# Side-chain changes in a nanobody designed against a TusA family sulfurtransferase

Target, a sulfurtransferase TusA family protein from Actinomycetes: MATPTRYRLDVLGHPCPFPLVEAAVALEQLEAGDELAIAFDCPEATRSLPAWAHTQGHEVTALDHRDGSWTITLRKA

Starting nanobody (VHH): EVQLVESGGGVVQPGRSLRLSCAASGFTIDDYSLHWVRQAPGKGLEWIGNIRDDGTTKYNPSLKSLVTISRDDSTNTLYLQMNSLRAEDTAIYYCARLDLFPLDSPGDYLIVIYWGKGTLVTVSS

This is the structural model for those sequences.
Amino acid sequence: MATPTRYRLDVLGHPCPFPLVEAAVALEQLEAGDELAIAFDCPEATRSLPAWAHTQGHEVTALDHRDGSWTITLRKA
Amino acid sequence: EVQLVESGGGVVQPGRSLRLSCAASGFTIDDYSLHWVRQAPGKGLEWIGNIRDDGTTKYNPSLKSLVTISRDDSTNTLYLQMNSLRAEDTAIYYCARLDLFPLDSPGDYLIVIYWGKGTLVTVSS
Repeated sequence: MATPTRYRLDVLGHPCPFPLVEAAVALEQLEAGDELAIAFDCPEATRSLPAWAHTQGHEVTALDHRDGSWTITLRKA
Repeated sequence: EVQLVESGGGVVQPGRSLRLSCAASGFTIDDYSLHWVRQAPGKGLEWIGNIRDDGTTKYNPSLKSLVTISRDDSTNTLYLQMNSLRAEDTAIYYCARLDLFPLDSPGDYLIVIYWGKGTLVTVSS
């Protein structure tokens, strides 16, 4: 019951800056404490997503790289 | 096929009001979370608000006094009412559908977002 809900967003193949846009829309759906794992292959999002998350107060809990793509995990504030 | 088509954009004078429409096909709009976003020239996207499947709405705090989101289930259409328009409201406005698909693990969901084509609003005197 106290376990945070985990959401996954697959934006592989989406050009920059759309992964950031889609993350922002998805996070508005979530409640505080929920997690969003975003799979993307736009390299600029490795910088822009953490930076945007910081300005919004969200926590970056992970950033993993795998075969030309990344997964970033955000926890909604 | 899921489609979202925004309309109602155009040139409008400051201080006026404008209602945008998002005509949905391929799904019933009261089954999904629907969002409005906008992108001003040379700027990033800004989330405006949503209406959830249960009809509750949430708004960007900076915009909530100026905008209202509604839907008409009989015409399968989402609306954005904008009041007291300002030059900074000039943007391409998009509607989007957000899906949640449960995964194998409890409390684990996949999000899929479907975007409309956008409609341009220009606020100019």

The site combines a strand of the target, around Arg6 to Leu9, with a helical face bearing Val21, Glu22, Val25, Ala26, Glu28 and Gln29. The binder's CDR3 loop pairs with the strand through backbone hydrogen bonds and also lies against the helix, alongside CDR1, CDR2 and framework residues. Numbering is sequential along each chain and follows no antibody scheme. All structures and effects on binding come from computation, not experiment.

## Arg52 to Lys

The binder's Arg52, in CDR2, only grazes target Glu28, Gln29 and Glu31. With lysine in its place, predicted affinity is about the same, and the starting design stands. Lys52 makes no lasting contact with the target.

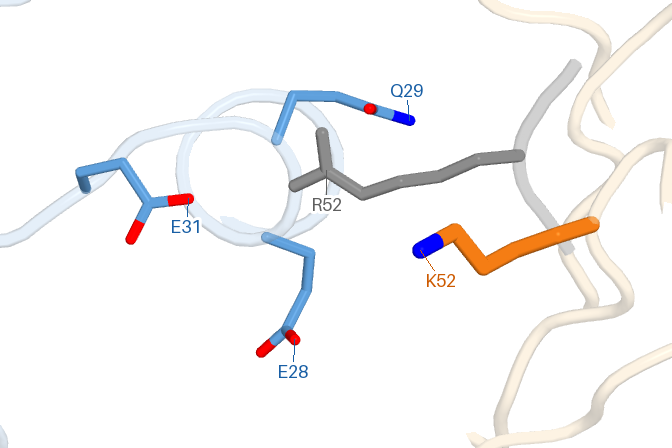
Arg52 to Lys near target Glu28, Gln29 and Glu31, with the old side chain gray, the new one orange and target residues blue. Only one of the repeated predictions is pictured each time, with dashes for its possible hydrogen bonds; the description keeps to bonds found in a majority of the models.

## Ile111 to Trp

Tryptophan replaces CDR3 Ile111, which rests against target Tyr7, Leu9 and Ala26 and shares a backbone hydrogen bond with Arg8. Predicted affinity decreases sharply, so isoleucine stays. The mutant cannot be placed reliably on the target, probably because the indole is too large for the space between strand and helix.

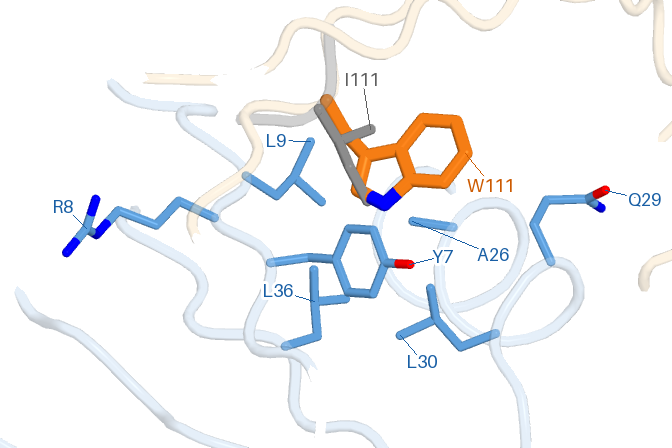
Ile111 to Trp, with target Tyr7, Arg8, Leu9 and Ala26.

## Gly107 to Leu

This mutant adds a leucine side chain at CDR3 Gly107, whose backbone pairs with that of target Arg6. The change is expected to be neutral and is not kept. Leu107 preserves the hydrogen bond and reaches target Thr3, a contact that may be too peripheral to matter.

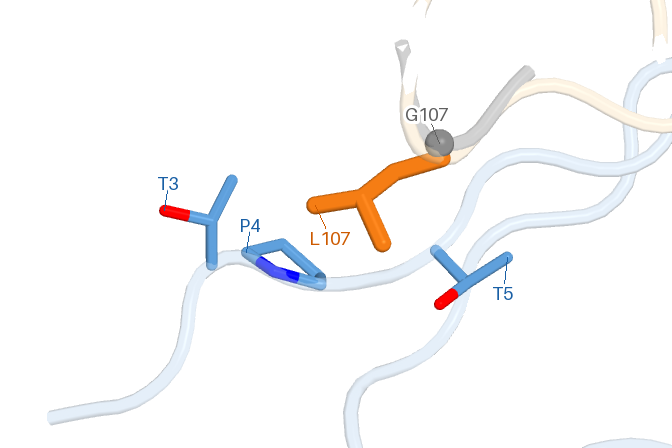
Gly107 to Leu, with target Thr3, Pro4 and Thr5.

## Arg52 to Asn

Asparagine removes the charge of binder Arg52, on the fringe of target Glu28, Gln29 and Glu31. The mutant roughly matches the starting design in silico and is set aside. Asn52 has no stable partner on the target, which suggests that the charge contributes little despite the nearby glutamates.

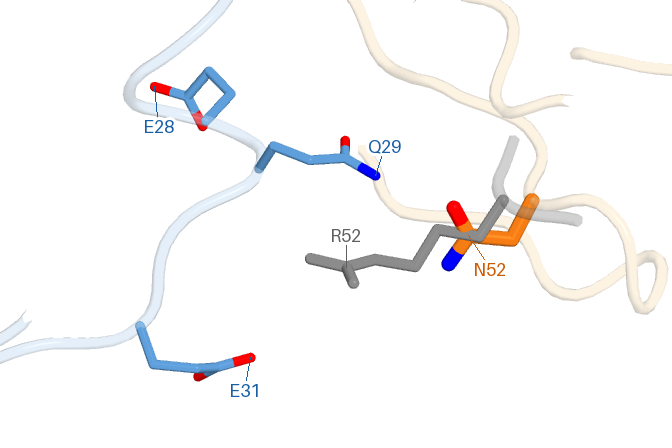
Arg52 to Asn, with target Glu28, Gln29 and Glu31.

## Leu110 to Glu

CDR3 Leu110, which lies against target Arg8, becomes glutamate. Predicted affinity hardly moves, and leucine stays. Glu110 forms a salt bridge with Arg8, but binder Asp108 loses its own and touches target Arg6, so one ion pair seems simply to replace another.

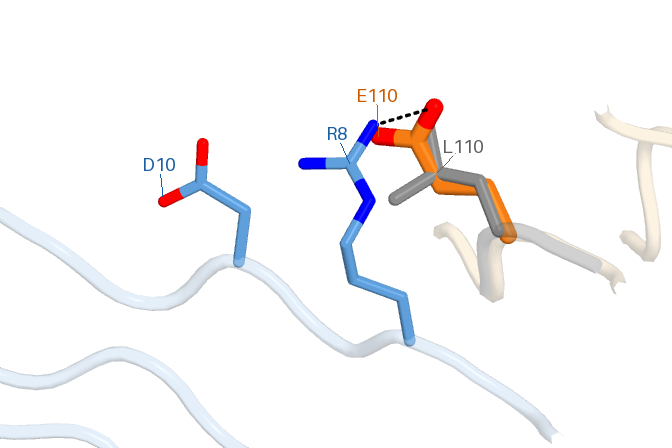
Leu110 to Glu, with target Arg8 and Asp10.

## Ser33 to Thr

In CDR1, Ser33 hydrogen-bonds to target Gln29. Threonine is expected neither to help nor to hurt, and is not adopted. Thr33 only brushes Gln29, while binder Trp115 gains a hydrogen bond to target Glu22 that may offset the loss.

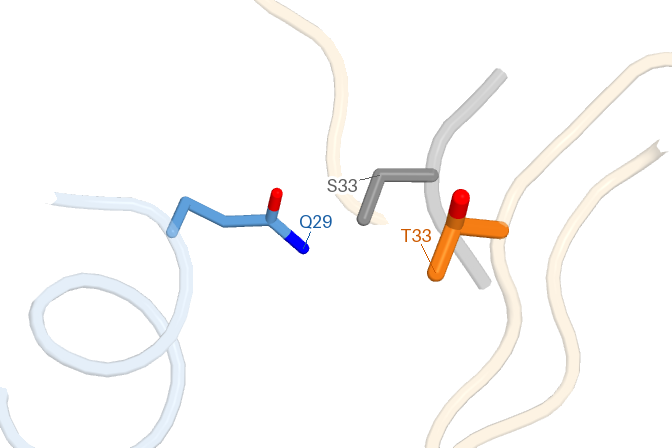
Ser33 to Thr, with target Gln29.

## Leu110 to Gln

Glutamine puts a neutral polar group where binder Leu110 meets target Arg8. Computed binding is essentially unchanged, and leucine remains. Gln110 still lies along Arg8 and adds a hydrogen bond to its backbone, which perhaps only repays the cost of displacing water.

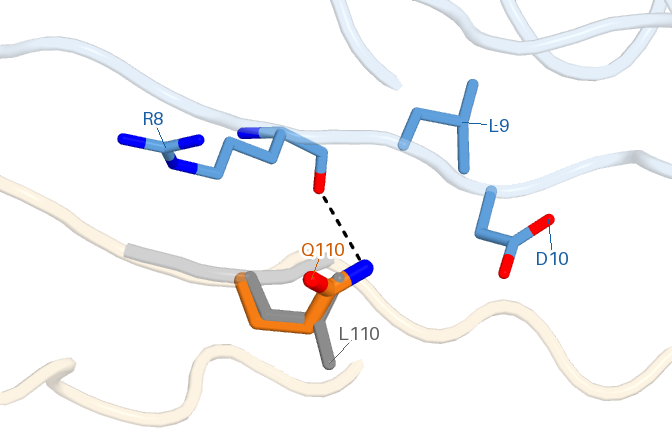
Leu110 to Gln, with target Arg8, Leu9 and Asp10.

## Leu100 to Phe

CDR3 Leu100, in contact with target Tyr7, becomes phenylalanine. In silico the mutant is level with the starting design, which is retained. The ring touches target Tyr7 and Gln29, but binder Ile113 loses target Val25, possibly cancelling any gain.

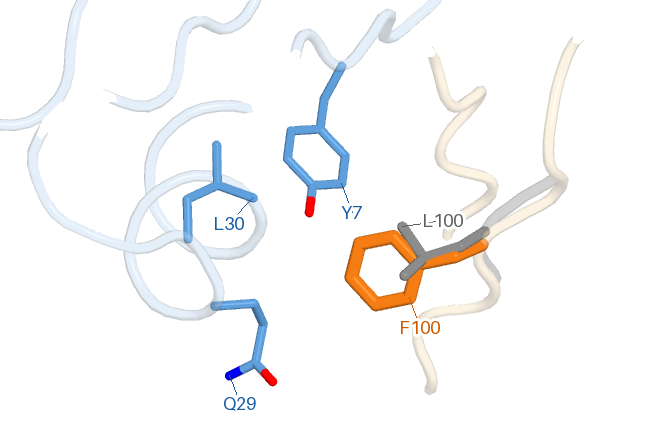
Leu100 to Phe, with target Tyr7, Gln29 and Leu30.

## Leu103 to Tyr

Tyrosine replaces CDR3 Leu103, another neighbor of target Arg8. Predicted affinity holds steady, and the change is dropped. Tyr103 meets the same arginine, apparently no more usefully than leucine, and binder Leu98 loses contact with target Ala26.

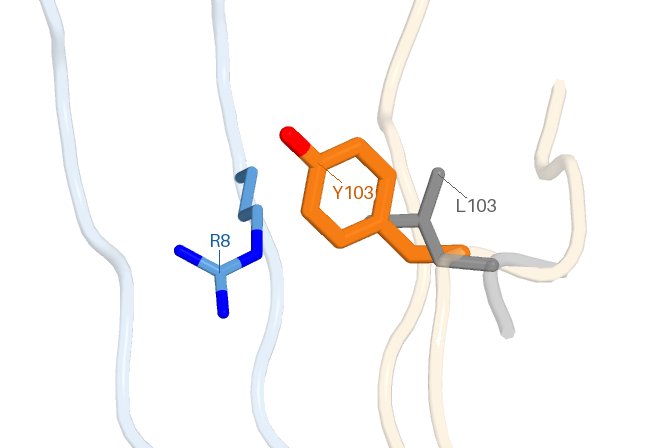
Leu103 to Tyr, with target Arg8.

## Ser33 to Gln

Binder Ser33, the hydrogen-bond partner of target Gln29, becomes the longer glutamine. Predicted affinity increases, making this the best design so far. Gln33 keeps the bond, binder His35 and Leu100 gain contacts with target Glu28 and Gln29 respectively, and binder Leu98 loses target Ala26. Since serine also makes the bond, the benefit may come from how the longer side chain lets its neighbors settle against the helix.

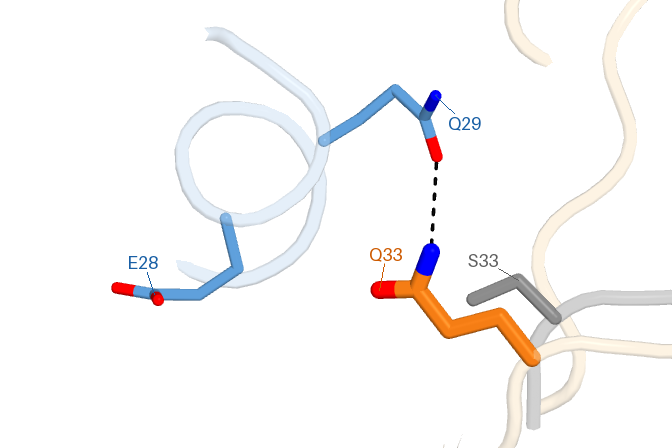
Ser33 to Gln, with target Glu28 and Gln29.

## Ile113 to Phe

In the Gln33 design, CDR3 Ile113 touches target Glu22 and Val25. The phenylalanine mutant outperforms that design in silico and is carried forward. Phe113 keeps both contacts and reaches target Leu9, so the ring probably fills the space between helix and strand more fully. In the framework, Leu45 and Tyr94 pick up target Phe18, and Trp47 trades target Glu28 for Val25.

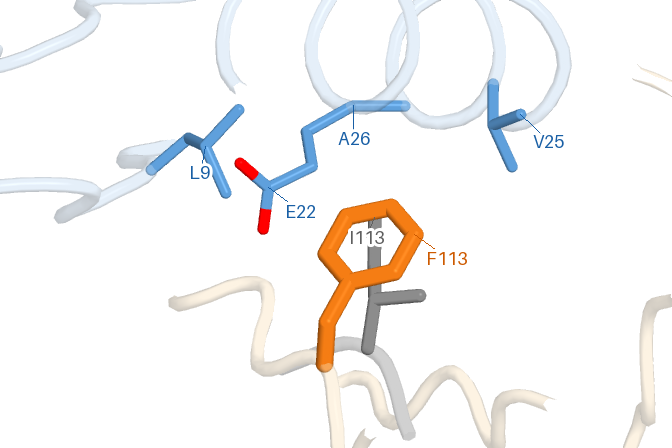
Ile113 to Phe, with target Leu9, Glu22, Val25 and Ala26.

## Leu100 to Ile

Binder Leu100, against target Tyr7, becomes its β-branched isomer. The change is expected to help, and it joins Gln33 and Phe113 in the best design so far. Ile100 touches target Tyr7 and Gln29. Phenylalanine reaches the same pair without benefit in the starting design, so these contacts alone do not explain the gain.

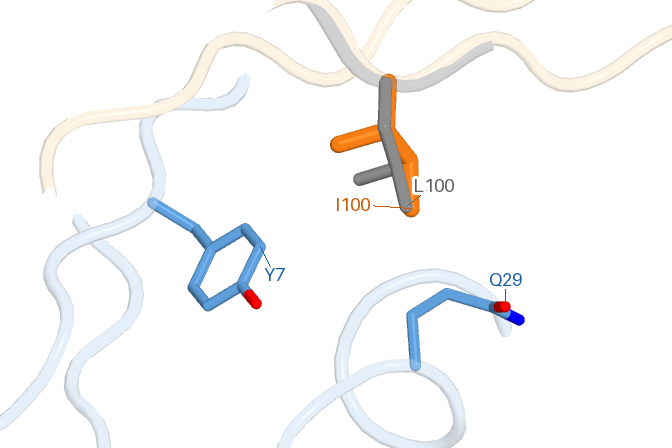
Leu100 to Ile, with target Tyr7 and Gln29.

## Phe113 to Leu

Leucine replaces binder Phe113, which spans target Leu9, Glu22 and Val25. The mutant underperforms the best design so far by a wide margin in silico, and phenylalanine stays. Leu113 keeps the helix contacts but misses Leu9, while binder Leu45 and Trp115 lose target Pro17 and Phe18 respectively. Hydrophobicity alone appears insufficient here without the ring's size and shape.

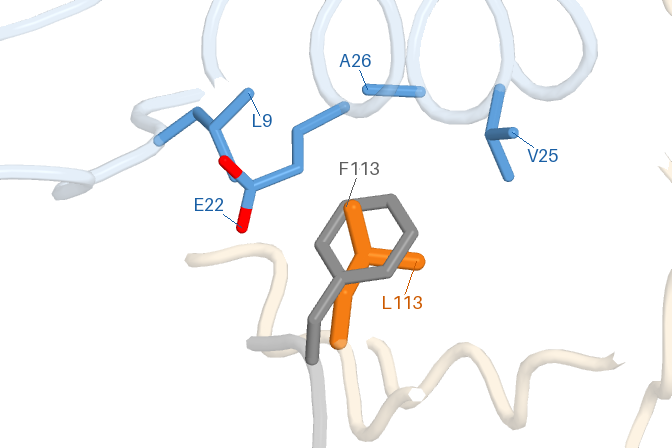
Phe113 to Leu, with target Leu9, Glu22, Val25 and Ala26.

## Phe113 to Pro

The same binder ring, against target Leu9, Glu22 and Val25, is exchanged for proline. This is expected to hurt greatly and is discarded. No dependable model of the complex emerges. Proline lacks both the aromatic surface and a backbone NH, and it may distort the end of CDR3.

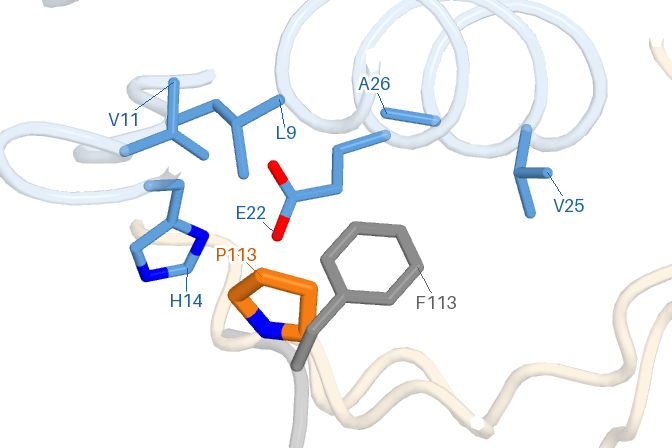
Phe113 to Pro, with target residues including Leu9, Glu22 and Val25.

## Ile111 to Val

Valine trims one carbon from binder Ile111, which sits among target Tyr7, Leu9 and Ala26. Predicted affinity decreases, so isoleucine is retained. Val111 keeps Tyr7, Leu9 and the backbone bond to target Arg8, but falls short of Ala26. Together with the tryptophan result, this suggests a pocket closely matched to isoleucine.

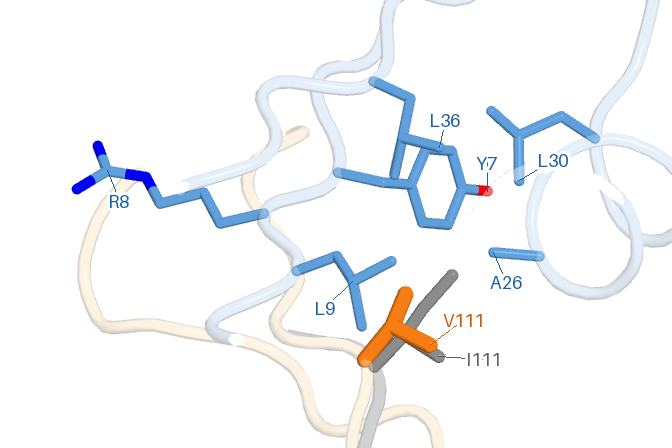
Ile111 to Val, with target Tyr7, Arg8, Leu9 and Ala26.

## Gly107 to Asn

Binder Gly107, backbone-bonded to target Arg6, becomes asparagine. Little difference in binding is predicted, and glycine stays. Asn107 keeps the bond and touches target Thr5, seemingly another contact of little value at the edge of the site.

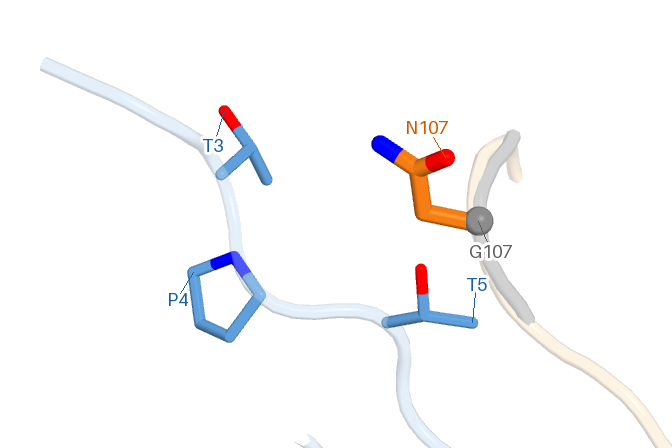
Gly107 to Asn, with target Thr3, Pro4 and Thr5.

## Leu103 to Val

This change shortens binder Leu103 where it leans on target Arg8. The mutant performs much like the best design so far in silico and is not adopted. Val103 scarcely reaches Arg8, implying that this contact carries little weight.

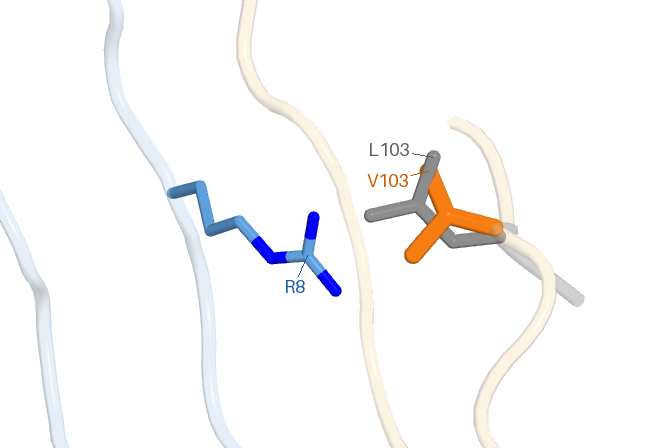
Leu103 to Val, with target Arg8.

## Gly107 to Tyr

Tyrosine places a large ring at binder Gly107, the backbone partner of target Arg6. Predicted affinity is similar, and glycine is kept. Tyr107 lies against target Arg6, Arg8 and Ala37, and hydrogen bonding to Arg6 passes to binder Pro106 and Asp108. Meanwhile, binder Ile100 loses target Tyr7, and binder Leu103 and Asp108 lose their contact and salt bridge with Arg8. The loop appears to rearrange, with gains and losses in balance.

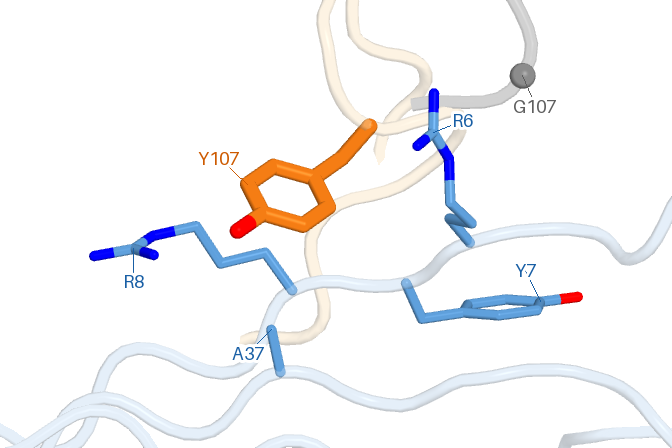
Gly107 to Tyr, with the old binder laid onto the new pose beside target Arg6, Tyr7, Arg8 and Ala37.

## Lys58 to His

CDR2 Lys58 forms a salt bridge with target Glu28. Histidine is expected to make little difference, and lysine remains. His58 has no persistent target contact, so the bridge is probably worth little, as is common for ion pairs exposed to water.

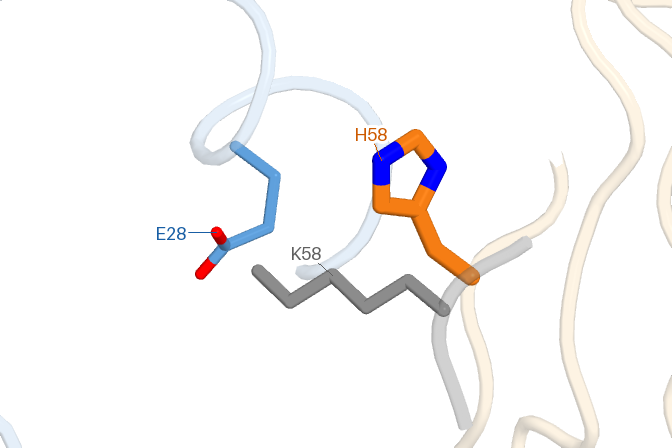
Lys58 to His, with target Glu28.

## Ser33 to Gln, Leu100 to Ile and Ile113 to Phe together

The best design overall carries these three changes: EVQLVESGGGVVQPGRSLRLSCAASGFTIDDYQLHWVRQAPGKGLEWIGNIRDDGTTKYNPSLKSLVTISRDDSTNTLYLQMNSLRAEDTAIYYCARLDIFPLDSPGDYLIVFYWGKGTLVTVSS

It far outperforms the starting design in silico, and its interface is modelled with confidence.

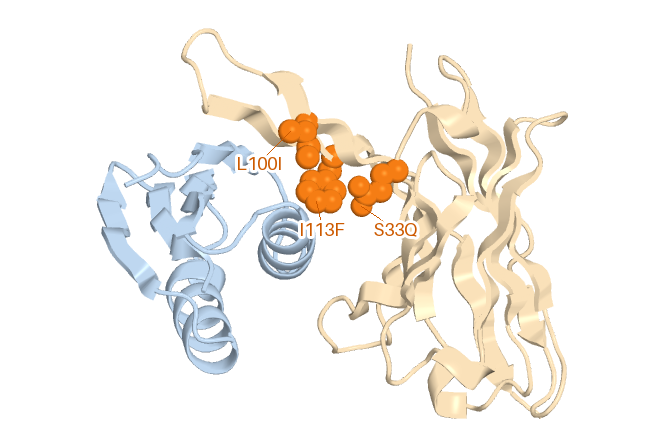
The final complex, with the target pale blue, the binder pale orange and side chains that differ from the start as orange spheres.

## What this target wants from a binder

The predictions favor a CDR3 that pairs with the backbone of target Arg6 and Arg8, here through Gly107, Tyr109 and Ile111, and fills the hydrophobic space between strand and helix. Of the binder residues tried, isoleucine is preferred at 111, against target Tyr7, Leu9 and Ala26, and phenylalanine at 113, against target Leu9, Glu22 and Val25. Around target Gln29, the predictions favor a hydrogen-bonding glutamine at binder position 33 and isoleucine at 100. Framework Leu45, Trp47, Tyr94 and Trp115 cover the target helix from Phe18 to Val25, although no mutant tests them.

The changes predicted to weaken binding, and so to be avoided, are a much larger or a smaller side chain at binder position 111, and leucine or proline at 113. Binder positions 52, 58, 103, 107 and 110 tolerate the substitutions tried, but new contacts, hydrogen bonds or salt bridges among them bring no predicted gain.